The target is a DUF3368 domain-containing protein from Chloroflexota.

Target sequence: MPQVVDNTVLTNFCLVDRLDILHSLFGNVYVTHEVREEVLRGLAEGYAFMSRAEADIGVGPGSWLQLVGFDTSDEEQSFREFTMGLGFGEASCLALSRHRGWMVLTDDKSARRKLQDEELPLTGTLGILRLAVEREVLSAQEGNELLRRMAAAGYRSPYDDLRDMDQA

Starting nanobody, numbered sequentially along its chain: QVQLVESGGGLVQAGGSLRLSCAASGITVSSNTMGWYRQAPGKERELVAGILSVTGRTYYADSVKGRFTISRDNAKNTVYLQMNSLKPEDTAVYYCAAYPYMRPSDPYWGQGTQVTVSS

Modelled complex:
Amino acid sequence: MPQVVDNTVLTNFCLVDRLDILHSLFGNVYVTHEVREEVLRGLAEGYAFMSRAEADIGVGPGSWLQLVGFDTSDEEQSFREFTMGLGFGEASCLALSRHRGWMVLTDDKSARRKLQDEELPLTGTLGILRLAVEREVLSAQEGNELLRRMAAAGYRSPYDDLRDMDQA
Amino acid sequence: QVQLVESGGGLVQAGGSLRLSCAASGITVSSNTMGWYRQAPGKERELVAGILSVTGRTYYADSVKGRFTISRDNAKNTVYLQMNSLKPEDTAVYYCAAYPYMRPSDPYWGQGTQVTVSS
Repeated sequence: MPQVVDNTVLTNFCLVDRLDILHSLFGNVYVTHEVREEVLRGLAEGYAFMSRAEADIGVGPGSWLQLVGFDTSDEEQSFREFTMGLGFGEASCLALSRHRGWMVLTDDKSARRKLQDEELPLTGTLGILRLAVEREVLSAQEGNELLRRMAAAGYRSPYDDLRDMDQA
Repeated sequence: QVQLVESGGGLVQAGGSLRLSCAASGITVSSNTMGWYRQAPGKERELVAGILSVTGRTYYADSVKGRFTISRDNAKNTVYLQMNSLKPEDTAVYYCAAYPYMRPSDPYWGQGTQVTVSS
């Protein structure tokens, strides 16, 4: 199952300089033109750490963050409909998920609610860190340290320890 | 405080043209994704045109493609919708929207401007 990532997840992993975790877990990951716009906008606003994502976005086998656009008018129509309640980056991800069945990597509350309402596949930063620990890409201690660093930069997590997610 | 003020609406004959303006304050049009939406009586609000801030990529509803053009004037902090070859089905209230970087799923809206196209 392909994954498409929005700027919320990219930002968290860029903040801690661990985009490699996404690559290790998922291989190639898709980035829409609309999400790339948000990466570029973050760079223009002074979030220099977003250069890590921009450097890895492209077309063809040399880039693991694969740039993608809409293939059909149905996808374009869904995108336009989703912009009523979501930003353009999130809306583009949902359009691809609805029509292609791709998993959306997002922490945006509105995007997550819409994906759940339509029973479309999703995960977020916490789920990604949990999966990385389960697959031994990270130790539990490493995962908790990354979560702490993301929280210090403004990511709001309901858990201080990834193992607590099973108890909630 | 963010404010979006639409102007340029009115009554026009079918086949005519109008140019809508959205003057922004408290937010910069060059730094934000901007959109024009419309809502006809008894219908849902729909995206008519959009423009991305950095790349300038544009979007149009199928019903207006080739007739409407979104643009911006960064010096005036204003977004435009040039509407040509107007049809009675273009009759609606037109709204400007701005999508802030930090909360893109919570856009700012203007109050709207009425466009009425008579046959």

However plausible they look, all structures and binding effects here are computed predictions, not measurements.

## Variant 1

What happens when the binder changes Arg57 to Tyr, Tyr99 to Ile, Pro100 to Thr and Tyr101 to Trp?

Predicted affinity decreases sharply. Originally, Tyr99 hydrogen-bonds to the target's Thr83 backbone, while Tyr101 bonds to target Asn7 and lies against the helix around Arg41. Losing these tyrosines may matter, but no reliable complex emerges to show it.

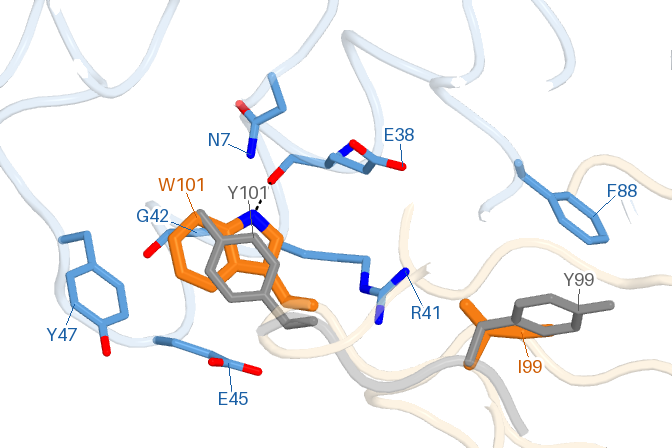
Tyr101 to Trp and Tyr99 to Ile (old side chains gray, new orange), with target Asn7, Arg41 and Phe88 (blue). Only one of the repeated predictions is pictured each time, with dashes for its possible hydrogen bonds; the description keeps to bonds found in a majority of the models.

## Variant 2

How does the binder fare with Ser31 to Ile and Ser105 to Asn?

Computed binding goes down. Position 31 keeps its backbone hydrogen bond to target Arg41, and Asn105, like serine, bonds to target Gly87 and Asp108. The contacts do not explain the loss.

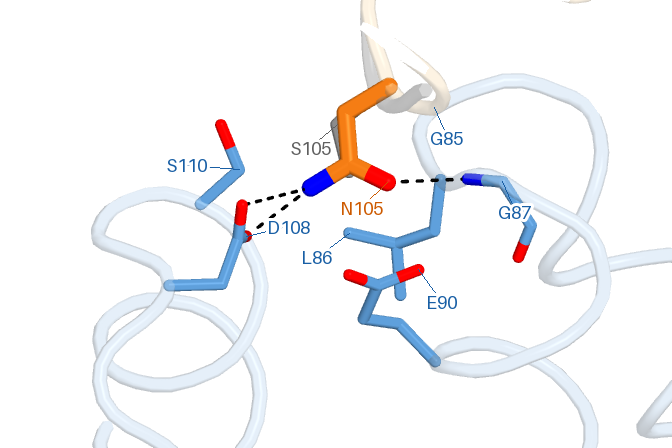
Ser105 to Asn, with target Leu86, Gly87 and Asp108.

## Variant 3

What follows from changing binder Leu52 to Asn and Pro104 to Arg?

The predicted loss is large, and the binder's placement becomes uncertain. Leu52 normally rests against target Glu37 and Phe88, and a polar asparagine probably suits that aromatic ring less well. The arginine may also contribute.

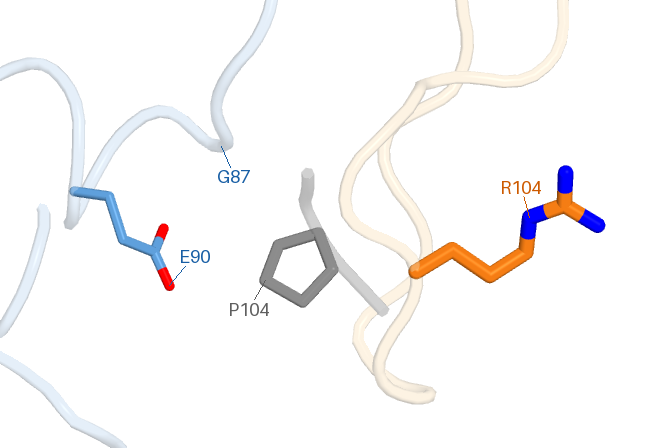
Pro104 to Arg, overlaid on the earlier pose, with target Gly87 and Glu90.

## Variant 4

What if the binder takes Ser31 to Ala, Thr33 to His, Gly50 to Thr and Tyr101 to Ile?

The set is predicted to be very harmful, leaving no trustworthy structure. Larger residues at 33 and 50 could crowd target Phe88, and isoleucine cannot reproduce tyrosine's hydrogen bond to target Asn7.

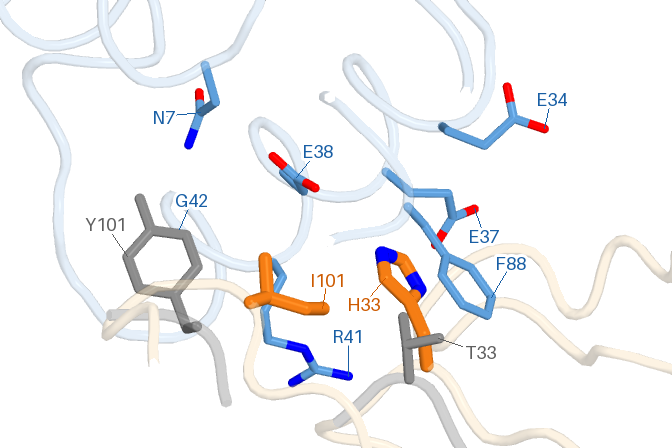
Tyr101 to Ile and Thr33 to His, with target Asn7, Arg41 and Phe88.

## Variant 5

How does the binder respond to Ser31 to Gly and Tyr99 to His?

Predicted affinity increases, and this variant replaces the start as the best so far, or incumbent. Gly31 keeps the bond to target Arg41, which needs only backbone. His99 stays against target Phe88 but gives up tyrosine's hydrogen bonds to target Arg41 and Thr83. The smaller ring may fit more easily, though the contacts alone do not explain the gain.

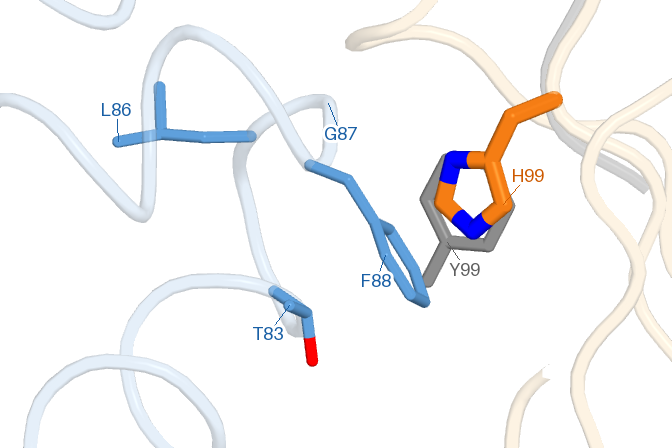
Tyr99 to His, with target Thr83, Gly87 and Phe88.

## Variant 6

What comes of changing binder Tyr59 to Asp and Ser105 to Asp?

The predicted effect is strongly negative. Asp59 gains a salt bridge to target Arg80 but loses tyrosine's contacts with target Glu34 and Phe88. Asp105 brings negative charge near target Glu90 and Asp108, which probably repel it.

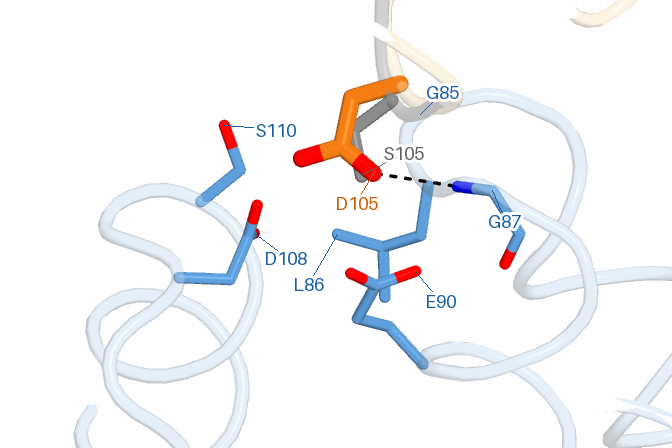
Ser105 to Asp, with target Glu90 and Asp108.

## Variant 7

What do Gly31 to Pro, Ser53 to Pro, Arg57 to Phe and Pro104 to Arg do for the binder?

Together they give a predicted loss. Pro53, with neither a hydroxyl nor a backbone NH, loses serine's hydrogen bonds to target Glu37. Phe57 drops the incumbent's salt bridge to target Glu34. Pro31 keeps its backbone bond, and Arg104 finds no lasting partner.

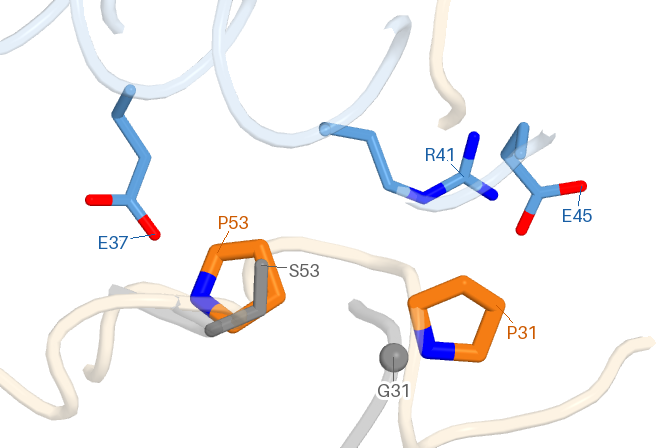
Ser53 to Pro and Gly31 to Pro, with target Glu37 and Arg41.

## Variant 8

Where do Asn32 to Arg and Tyr59 to Leu leave the binder?

Computed binding goes down steeply. Asn32 only grazes target Arg41, whereas Arg32 places a like charge beside it. Leu59 still touches target Phe79 and Phe88 but cannot hydrogen-bond to Glu34. Repulsion and the missing hydroxyl could both contribute.

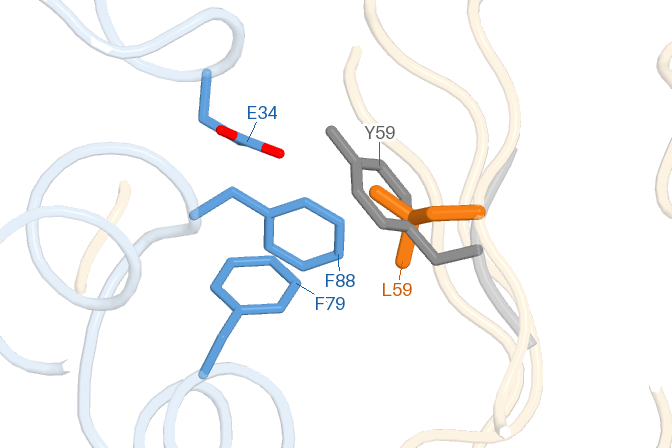
Tyr59 to Leu, with target Glu34, Phe79 and Phe88.

## Variant 9

What is the effect of binder Thr33 to Met and Ser53 to Arg?

Predicted affinity decreases greatly. Met33 keeps touching target Phe88 and also reaches Glu37 and Glu38. Binder Arg53, however, loses serine's side-chain bond to target Glu37 and sits against the positive Arg41, which may outweigh the added packing.

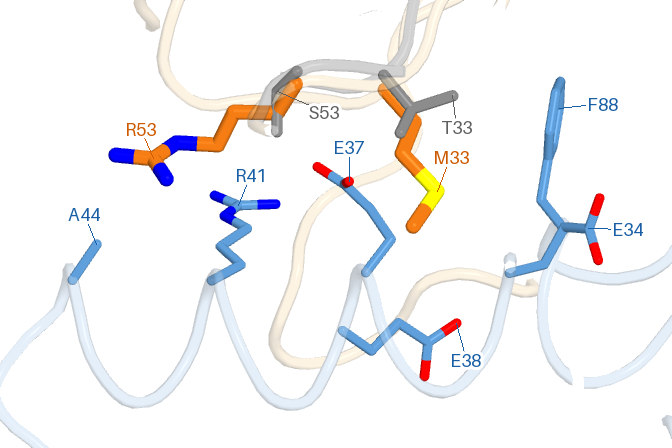
Ser53 to Arg and Thr33 to Met, with target Glu37, Arg41 and Phe88.

## Variant 10

What if the binder combines Asn32 to Asp, Leu52 to Gly, Pro100 to Glu and Tyr101 to Phe?

A large predicted loss follows, without a dependable model of the complex. The new acids might attract target Arg41, but glycine removes the side chain lying on target Phe88, and phenylalanine lacks the hydroxyl for target Asn7.

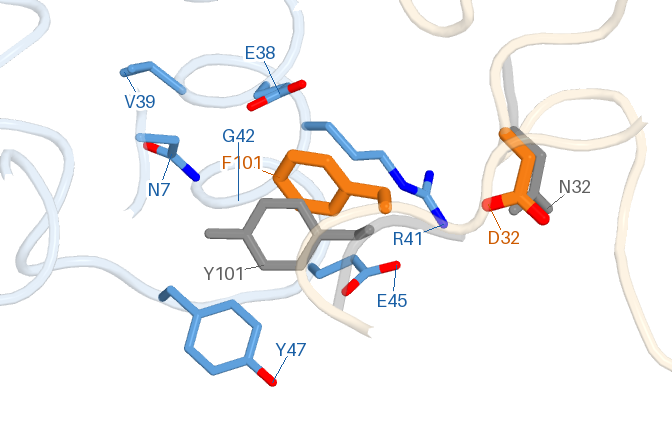
Tyr101 to Phe and Asn32 to Asp, with target Asn7 and Arg41.

## Variant 11

How do Ser53 to Asn and Ser105 to Trp affect the binder?

They are predicted to be very harmful, and the new contacts cannot be assigned. In the incumbent, Ser53 bonds to target Glu37, and Ser105 to target Gly87 and Asp108. These polar sites may have little room for larger side chains.

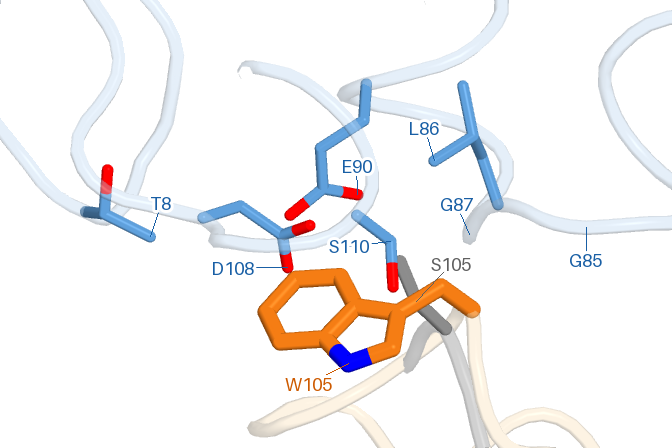
Ser105 to Trp, overlaid on the earlier pose, with target Gly87 and Asp108.

## Variant 12

What happens with binder Leu52 to Gly and His99 to Tyr?

Computed binding goes far down. Tyr99 regains its bond to the target's Thr83 backbone, but Gly52 loses target Phe88 and scarcely reaches Glu37. Since the starting design accommodates Tyr99, the missing leucine is the likelier main cause.

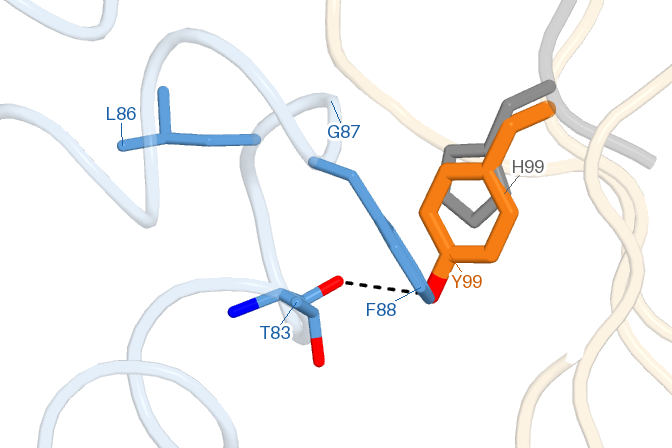
His99 to Tyr, with target Thr83, Gly87 and Phe88.

## Variant 13

How does the binder fare with Gly31 to Ser, Leu52 to Gly, Arg57 to Ile and Tyr101 to Phe?

The predicted effect is strongly negative. Ser31 keeps its backbone bond, but Gly52 again leaves target Phe88, and Ile57 loses target His33 and Glu34. Phe101 preserves tyrosine's packing without the bond to target Asn7. These losses cannot be weighed separately.

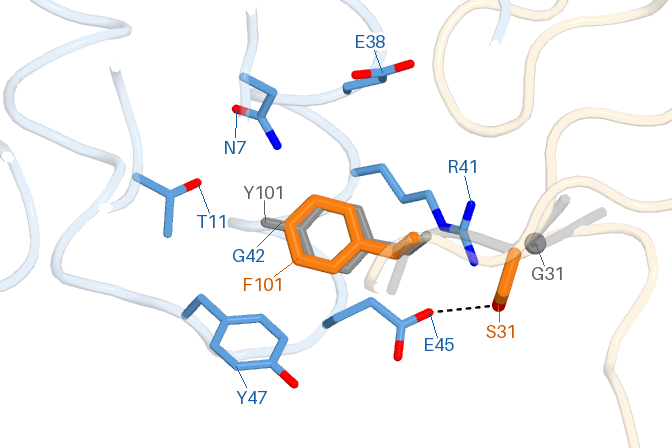
Tyr101 to Phe and Gly31 to Ser, with target Asn7, Arg41 and Tyr47.

## Variant 14

What results from binder Tyr59 to Gly and Tyr101 to Leu?

Predicted affinity decreases sharply. Gly59 has no side chain to reach target Glu34, Phe79 or Phe88. Leu101 touches target Glu38 and Arg41 but loses Asn7, Gly42 and Tyr47. The rings probably cover surface that smaller residues cannot.

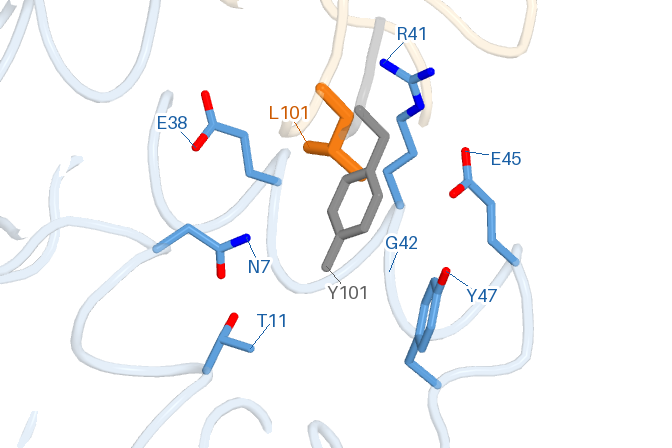
Tyr101 to Leu, with target Glu38, Arg41 and Tyr47.

## Variant 15

What about binder Arg57 to Glu and Pro104 to Val?

The pair brings a large predicted loss. Reversing the charge at 57 turns a salt bridge with target Glu34 into likely repulsion. Position 104 has little contact either way, although proline may help shape its loop.

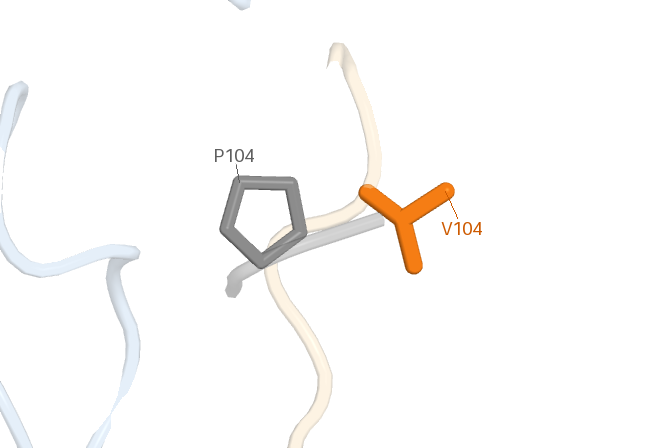
Pro104 to Val, with the old binder overlaid on the new pose and no target residue near enough to draw.

## Variant 16

What if the binder takes Thr33 to Val, Pro100 to Ile, Arg103 to Gly and Asp106 to Gly?

Computed binding goes up, and all four changes enter the incumbent. Val33 keeps threonine's contact with target Phe88, now with a wholly nonpolar side chain. Ile100 and Gly103 have no lasting target partners. Gly106, unlike the aspartate, forms a backbone hydrogen bond with target Gly85, and binder Ser105 gains one to target Ser110. A more flexible CDR3 loop may settle more closely, but no single change can be credited.

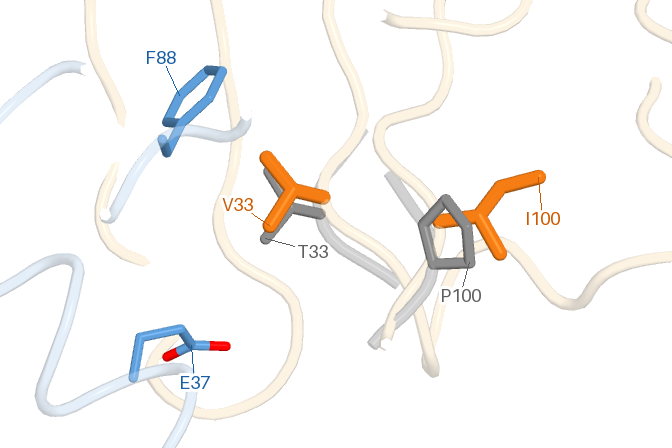
Thr33 to Val and Pro100 to Ile, with target Glu37 and Phe88.

## Variant 17

How does the binder respond to Thr55 to Lys and His99 to Ile?

The predicted effect is strongly negative, with no reliable placement. Lysine removes the hydroxyl that bonds to target Glu37, and branched isoleucine may fit poorly where histidine's flat ring meets target Thr83 and Phe88.

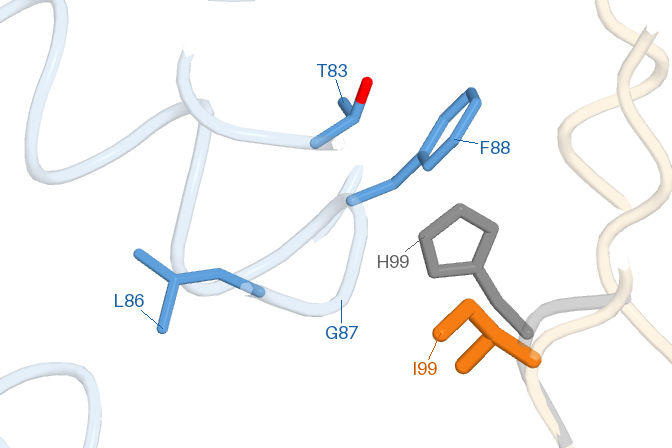
His99 to Ile, overlaid on the earlier pose, with target Thr83 and Phe88.

## Variant 18

What follows from binder Val54 to Arg and His99 to Leu?

Predicted affinity decreases greatly, and the complex's geometry is uncertain. Val54 nestles against target Glu37, Leu40 and Arg41, where arginine could bring crowding and repulsion. Leu99 also removes the ring beside target Phe88.

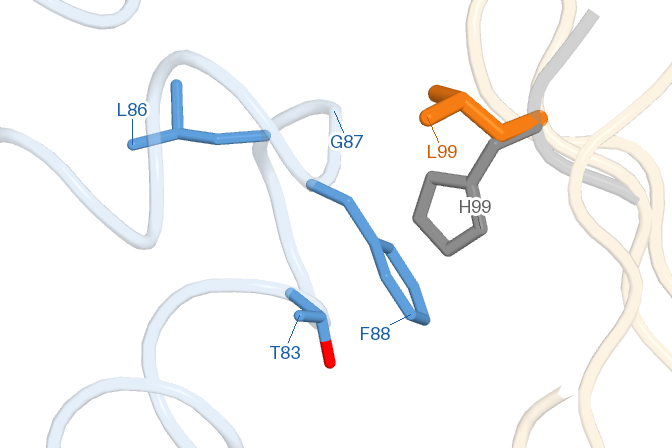
His99 to Leu, overlaid on the earlier pose, with target Thr83 and Phe88.

## What the predictions favor

The best design is variant 16, a large predicted gain over the start. It carries Ser31 to Gly, Thr33 to Val, Tyr99 to His, Pro100 to Ile, Arg103 to Gly and Asp106 to Gly.

Final sequence: QVQLVESGGGLVQAGGSLRLSCAASGITVSGNVMGWYRQAPGKERELVAGILSVTGRTYYADSVKGRFTISRDNAKNTVYLQMNSLKPEDTAVYYCAAHIYMGPSGPYWGQGTQVTVSS

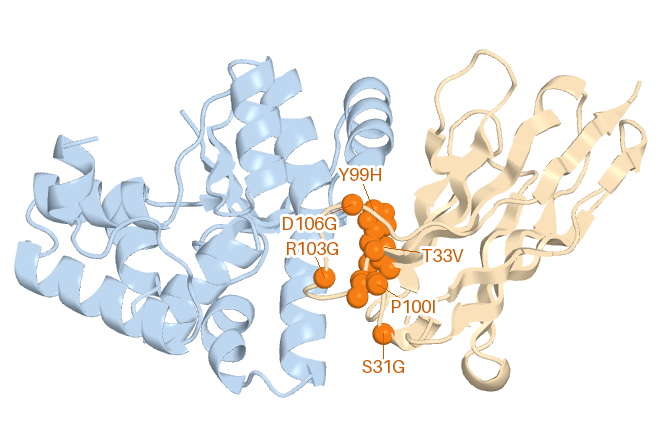
The final complex, with the target pale blue, the binder pale orange and side chains that differ from the start as orange spheres.

Because the changes come in groups, preferences at single positions are inferences. The predictions favor surrounding target Phe88 with nonpolar or aromatic side chains: binder Val33, Leu52, His99 and Tyr59, whose hydroxyl also reaches target Glu34. They favor small hydrogen-bond donors, binder Ser53 and Thr55, at target Glu37, with compact Val54 between them and Tyr101 against target Arg41.

Along the target loop from Gly85 to Gly87, small binder residues Ser105 and Gly106 allow backbone pairing. Binder Tyr37, never varied, adds framework contacts with target Thr83 and Met84.

The predictions disfavor positive charge near target Arg41 and negative charge near target Glu34, Glu90 or Asp108. On the binder, they argue against removing Leu52, enlarging Ser53 or Ser105, replacing Tyr59 or Tyr101, and putting an aliphatic side chain at 99.